Engineer: A leucine beside a proline, on one of the target's helices, lies under two loops of this nanobody. The target is TsaE, a bacterial protein involved in making the tRNA modification threonylcarbamoyladenosine.

Target sequence: METIITNSVKQTQEIGTKLARKLRKGDIVCLYGNLGSGKTSFVQGLAKGLGISKRIISPTFIIMRSYEIKNYNFYHIDLYRIYGKDDLIPLGITELIKSRENILAIEWAEKLNEVLPQKRIDLHFKQVDENTRSILMERHE

Starting nanobody: EVQLVESGGGVVQPGGSLRLSCVASRIDISDSVMAWYRQTPGNQRDWLATIDPIGREIYADSVKGRFTVSRDNAKNTVYLQMNSLRPEDTALYYCRDMNYNYWGQGTLVTVSS

In silico complex, binder last:
């Protein structure tokens, strides 16, 4: 368990980039926190650290975006608009989680309920003030 | 006035094949997760198949090996190739843009002698 304080969007992105260097195929990153708490900025840094050159845009309306990384993919998933678990299987989210063949970043991961994987990295984002964010990192084995 | 329009339904004998099309207008579906469903009278819509923007295909067990989903982003279209059709495949078939939750009007497939 580790708490990280950031004082800018750039610092939040840098923490994401640092985490990316420790990620391996099959890792699942679950992001929790309110709108404006730094989740998408963190994912921008994560994608940069994974070598993704494409612009990262929040998938809140899109639900899911995929990006190629050499031999597998990075999926940026936002469950904000999910209206129950009946859509997780048709969206392919359950299969992505179970397969462990890709790296996943899942915003609003509390929507996963019983699909939440045991082995995961939890990130809890809180806005402390206008320019300051708190990120609590927990790895679950 | 976003529209998804399914076509290609019809009457076919058991063992036959049909290819359904779903053409989107006033929305670009190239970045969407697209899915096919079917519905029989008095029942909820059943999910059949999904294709994501990078071409990953996922199938319900009931159609795996018989149905194939595909997409042609240049034509803003998704397809469902249905082979080895059975009477229980008789239904109204819908396409769905999962990202924006748009549904088509459906195309009827009837499998009978």
């Amino acid at each position: 368990m580790e708490t990280i304080i950031t004082n800018s969007v750039k610092q939040t992105q840098e923490i994401g980039t640092k985490l990316a260097r420790k990620l391996r195929k099959g890792d699942i990153v679950c992001l929790y926190g309110n709108l404006g708490s730094g989740k998408t900025s963190f994912v921008q840094g994560l994608a940069k650290g994974l070598g993704i050159s494409k612009r990262i845009i929040s998938p809140t309306f899109i639900i899911m975006r995929s990006y190629e990384i050499k031999n597998y993919n990075f999926y940026h998933i936002d469950l904000y608009r999910i209206y129950g678990k009946d859509d997780l299987i048709p969206l392919g989210i359950t299969e992505l989680i179970k397969s462990r063949e890709n790296i996943l970043a899942i915003e609003w991961a509390e929507k996963l309920n019983e699909v939440l994987p045991q082995k995961r990295i939890d990130l809890h984002f809180k806005q402390v003030d206008e320019n300051t964010r708190s990120i609590l990192m927990e790895r679950h084995e | 006035e976003v529209q998804l329009v399914e076509s290609g339904g019809g009457v076919v004998q058991p063992g036959g094949s049909l290819r359904l099309s779903c053409v989107a207008s006033r929305i670009d579906i190239s970045d969407s997760v697209m899915a096919w469903y079917r519905q029989t009278p008095g029942n909820q819509r059943d999910w059949l198949a999904t294709i994501d923007p990078i071409g990953r295909e996922i199938y319900a067990d009931s159609v795996k090996g018989r149905f194939t989903v595909s997409r042609d982003n240049a034509k803003n279209t998704v397809y469902l190739q249905m082979n080895s059709l059975r009477p229980e495949d008789t239904a109204l078939y819908y396409c769905r843009d999962m990202n924006y939750n748009y549904w088509g009007q459906g195309t009827l497939v009837t499998v009978s002698s």

How do they meet?

Analyst: All structures and binding changes here come from computer prediction, with nothing measured at the bench. Numbering runs sequentially along each chain, without an antibody scheme. That leucine is target L91, touched by binder V33 in CDR1 and M98 in CDR3. Binder W47 and T50 meet target P90, binder R56 pairs with target E95, and CDR3 reaches target I62.

Engineer: What do D52L and G55D do in CDR2?

Analyst: Computed binding goes up, making this the best design so far. Binder D52 only grazes target Y75, whereas leucine rests against target L96, plausibly a better match for that nonpolar surface. Position 55 has no lasting contact either way, though the replacements aren't tested separately.

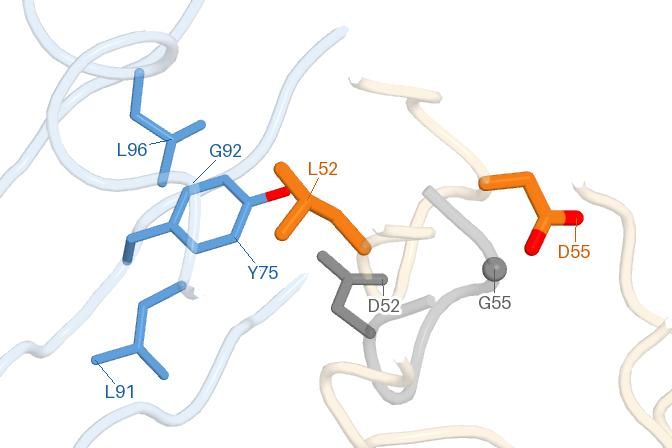
D52L and G55D near target Y75, L91, G92 and L96, with old side chains gray, new ones orange and target residues blue. The close-ups each come from a single predicted structure, whose polar contacts are dashed; the discussion ignores those that don't recur across predictions.

Engineer: And R56Y, I58M and M98W on top of that?

Analyst: Predicted binding is much weaker, with no reliable pose. The variant replaces the arginine that pairs with target E95 and E101, the isoleucine against G92, and the methionine on P90 and L91. Tryptophan may be too bulky there, but the cause is unresolved.

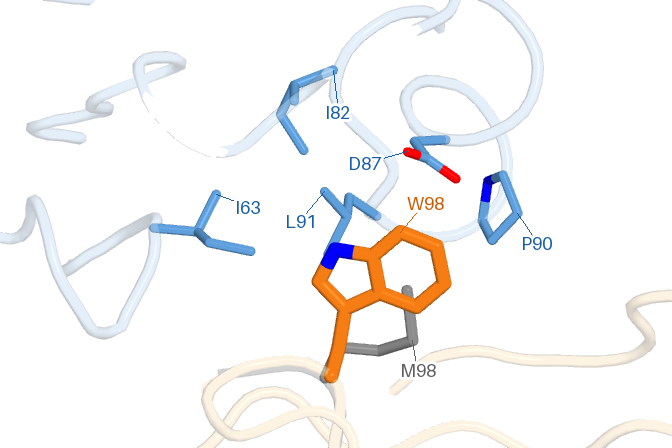
M98W beside target D87, P90 and L91.

Engineer: How about I54L, I58N and Y100R?

Analyst: The variant underperforms in silico. Binder N58 gains a hydrogen bond to the target's I89 backbone but gives up packing on G92 and E95. Positions 54 and 100 lose hold of target N73 and I62. The new bond apparently can't make up for these losses.

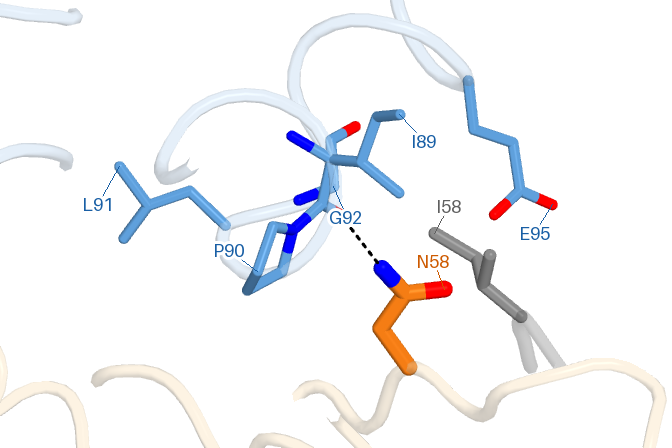
I58N near target I89, G92 and E95.

Engineer: What about V33L, T50V and M98V?

Analyst: Predicted affinity falls sharply, and no trustworthy pose emerges. All three original residues contact target P90 or L91. Valine lacks the hydroxyl that lets binder T50 bond to the P90 backbone, which is one possible cause.

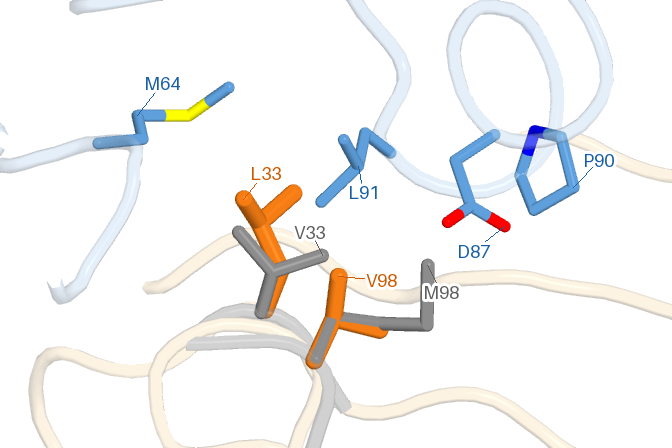
V33L and M98V near target M64, P90 and L91, with the variant laid onto the earlier design's pose.

Engineer: Take I54W, M98Y and N99I.

Analyst: Computed binding goes down. The pose shifts, with binder W54 moving onto target R65 and S66, and Y98 touching D87 and L91 but leaving P90. Binder I99 packs on target F61 and I62, yet its side chain cannot hydrogen-bond to the M64 backbone as asparagine does.

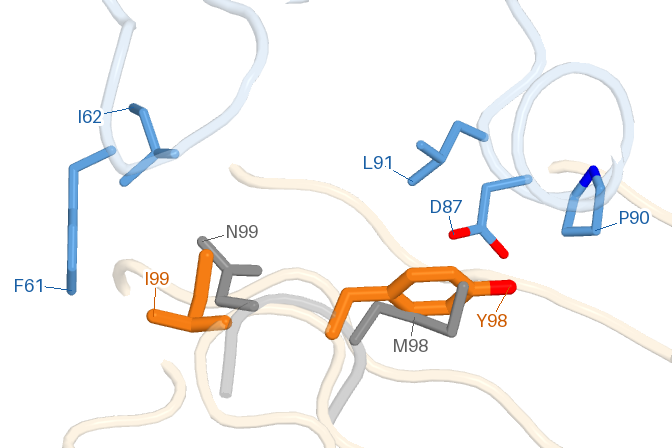
M98Y and N99I near target F61, I62, P90 and L91, with the old binder laid onto the new pose.

Engineer: What does I54A do alone?

Analyst: It is predicted to strengthen binding and is carried forward. Isoleucine presses on target N73, while alanine merely brushes S66, N73 and Y75. Meanwhile binder L52 gains target M64 and G92, and binder P53 gains M64. The smaller side chain probably lets CDR2 settle closer.

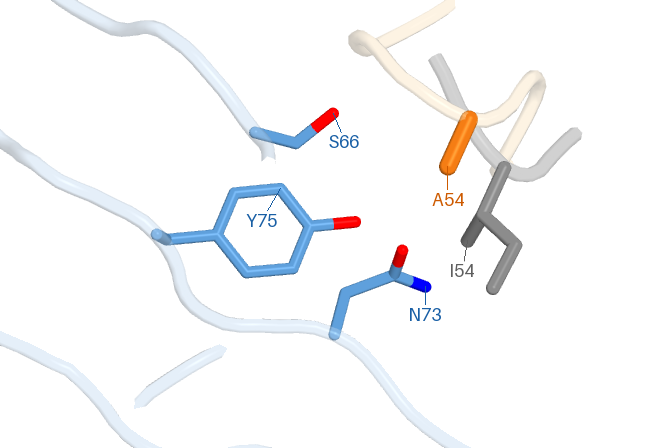
I54A beside target S66, N73 and Y75.

Engineer: And adding V33I, R56F and N99S?

Analyst: Predicted affinity rises, so this becomes the best design so far. Binder I33 keeps target M64 and L91 and adds I63. Binder F56 trades salt bridges with target E95 and E101 for packing on E95, L96 and the target's S99. The binder's own S99 hydrogen-bonds to the target's I62 backbone, where asparagine bonds to I63 and M64. Broader nonpolar contact may help, but no single replacement can take the credit.

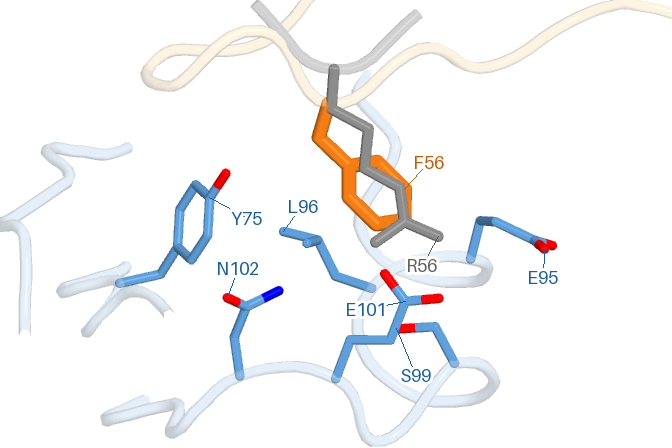
R56F near target E95, L96, S99 and E101.

Engineer: What happens with S99K in the binder?

Analyst: Predicted binding is weaker. Lysine still touches target I62 and keeps a main-chain bond to R81, but serine's hydrogen bond to the I62 backbone is gone. A short polar group seems better placed to reach that backbone.

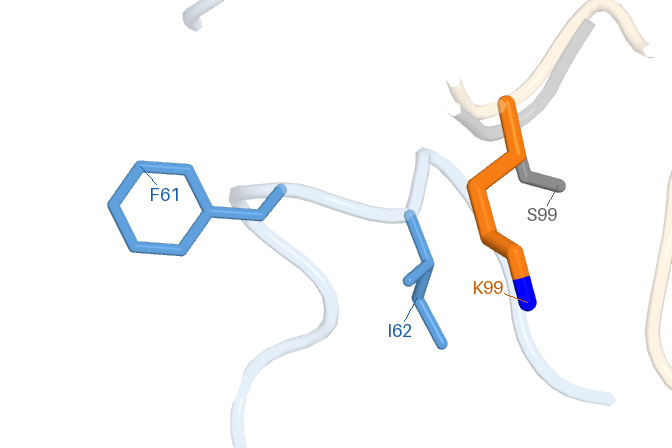
S99K beside target F61 and I62.

Engineer: How do I33Y and I58Y fare?

Analyst: Computed binding drops steeply, leaving no dependable pose. The isoleucines fit against target I63, M64 and L91, and against G92 and E95, respectively. Larger rings could crowd either spot.

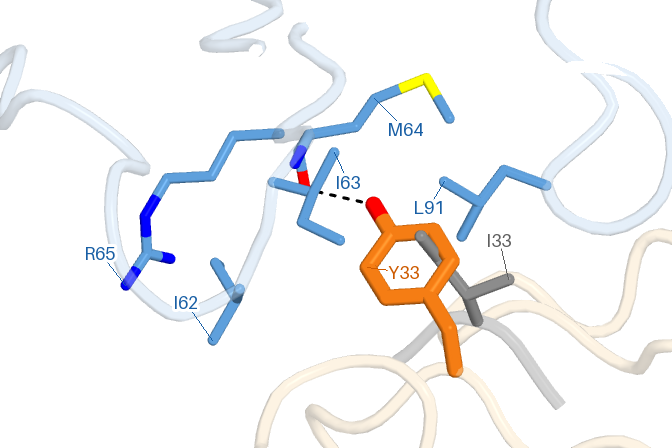
I33Y near target I63, M64 and L91.

Engineer: And I58Y with Y100M?

Analyst: This pair badly underperforms in silico. Binder Y58 retains target G92 and E95 and even bonds to the G92 backbone, although binder F56 loses target S99. Methionine hardly reaches target I62, whereas Y100 covers both F61 and I62. Losing that aromatic cover is a plausible cost.

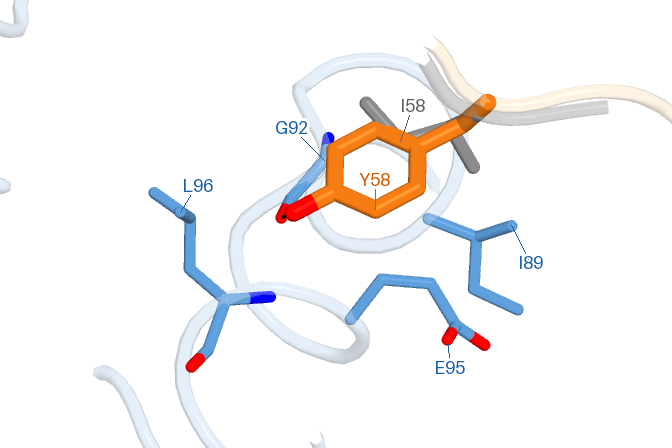
I58Y near target G92, E95 and L96.

Engineer: What about A54G and M98L?

Analyst: Predicted affinity is essentially unchanged, and neither is kept. Binder G54 makes a main-chain bond to target S66, and leucine packs on target P90 and L91 just as methionine does. Both look tolerated.

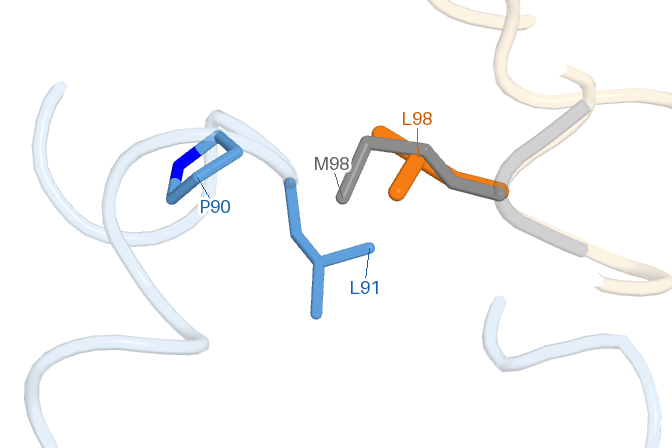
M98L against target P90 and L91.

Engineer: Suppose the binder takes A54N, F56K and S99E.

Analyst: Predicted binding is far weaker. Binder N54 gains hydrogen bonds to target S66 and N73, and K56 forms a salt bridge with E101. But position 56 loses packing on target E95 and S99, binder E99 lacks serine's bond to the I62 backbone, and binder L52 leaves target M64. Extra polar contacts seem a poor exchange for close fit.

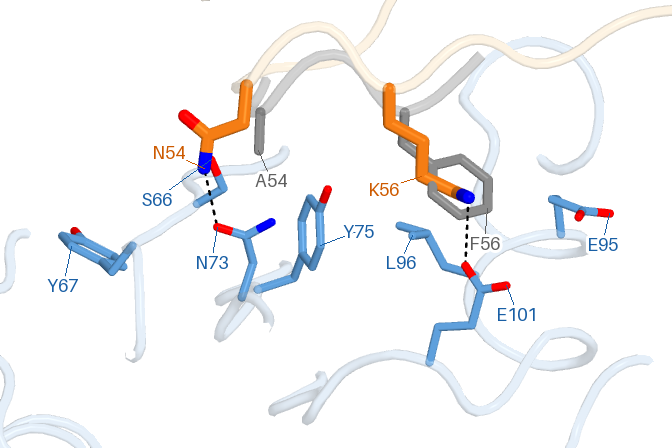
F56K and A54N near target S66, N73, L96 and E101.

Engineer: And I33Y with M98W?

Analyst: They are predicted to weaken binding greatly, and the pose is uncertain. Both rings replace aliphatic side chains that share target L91, so crowding is a reasonable guess.

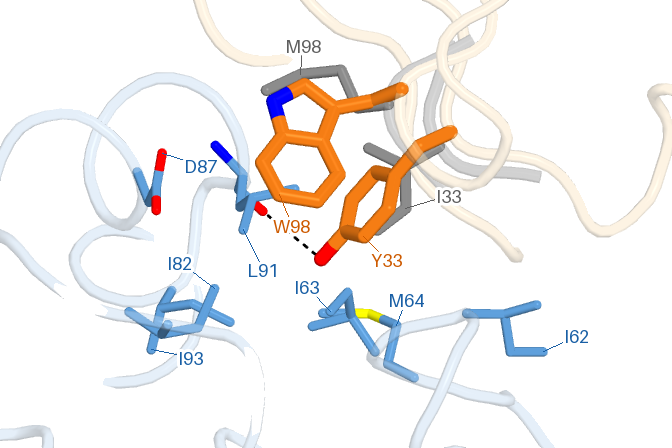
I33Y and M98W around target I63, M64 and L91.

Engineer: What comes of I58A, M98L and S99D?

Analyst: Computed binding holds about level, so the best design so far stays. Binder A58 keeps target E95 but loses G92, and L98 again covers P90 and L91. Binder D99 bonds to the target's I63 backbone, consistent with a short polar residue suiting this position.

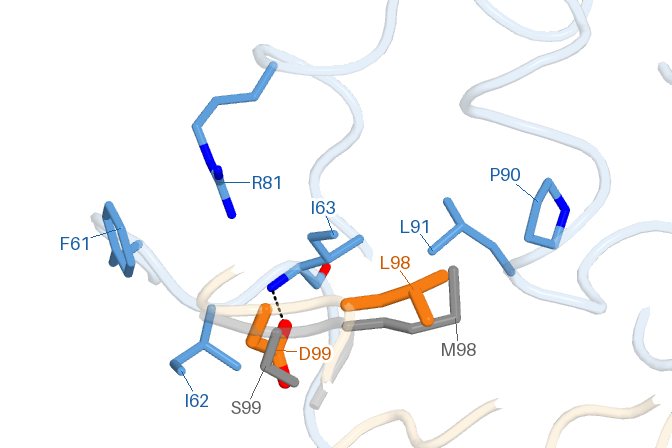
S99D and M98L near target I62, I63, P90 and L91.

Engineer: How about I33V, A54I and M98V?

Analyst: Predicted affinity falls a long way. Binder V33 loses target I63, and V98 keeps L91 but misses P90, perhaps being too short. Binder I54 returns to target N73 while binder P53 loses M64 and Y75, supporting the idea that bulk at 54 holds CDR2 away.

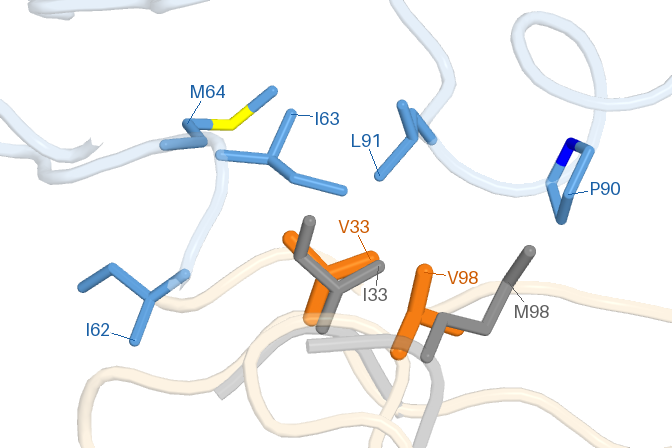
I33V and M98V near target I63, M64, P90 and L91.

Engineer: And P53Y with Y100N?

Analyst: Computed binding goes down markedly. The binder shifts, and Y53 lands on target I62, giving up proline's contacts with M64 and Y75. Binder N100 leaves target F61 and I62 and only skims R81. Either replacement could be responsible.

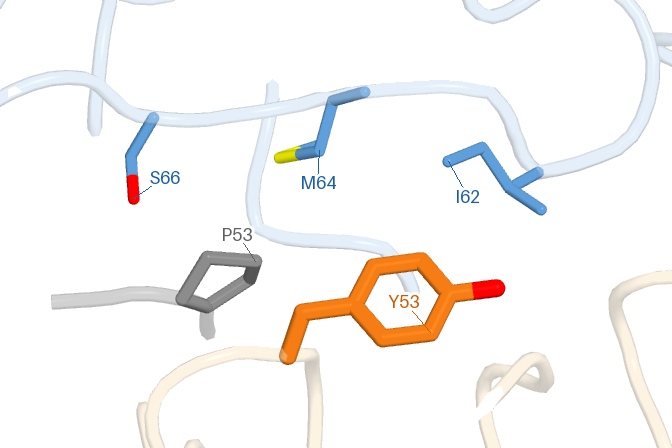
P53Y near target I62, M64 and S66.

Engineer: Which design comes out best overall?

Analyst: The one carrying V33I, D52L, I54A, G55D, R56F and N99S. Its predicted binding is far stronger than the start's, and its interface is modelled with confidence.

Final nanobody: EVQLVESGGGVVQPGGSLRLSCVASRIDISDSIMAWYRQTPGNQRDWLATILPADFEIYADSVKGRFTVSRDNAKNTVYLQMNSLRPEDTALYYCRDMSYNYWGQGTLVTVSS

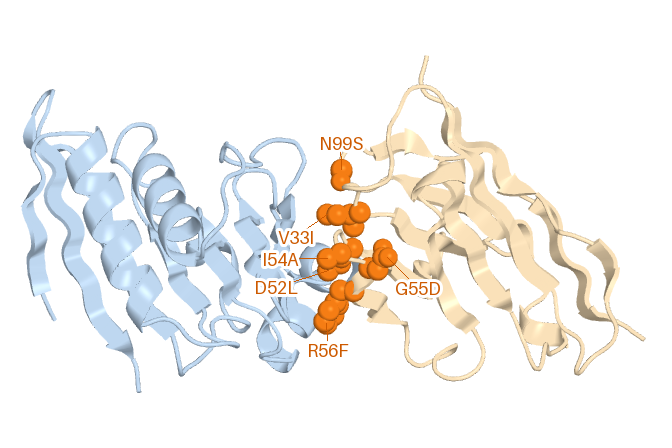
The final complex, with the target pale blue, the binder pale orange and side chains that differ from the start as orange spheres.

Engineer: So what does this target want from a binder?

Analyst: The predictions favor close nonpolar packing around target M64, P90, L91 and L96. On the binder, that means isoleucine at 33, leucine at 52, methionine or leucine at 98, and phenylalanine at 56, with W47 and T50 retained against target P90 and P53 against M64. They favor a small residue at 54, a short polar one at 99 to bond with the target's backbone, and tyrosine at 100 over target F61 and I62. Position 58 packs as isoleucine and seems to tolerate alanine.

They disfavor isoleucine at 54 and lysine at 99. With less certainty, since these replacements come in groups, they also argue against aromatic rings at 33 or 98, valine at 98, and trading packing for extra hydrogen bonds or salt bridges.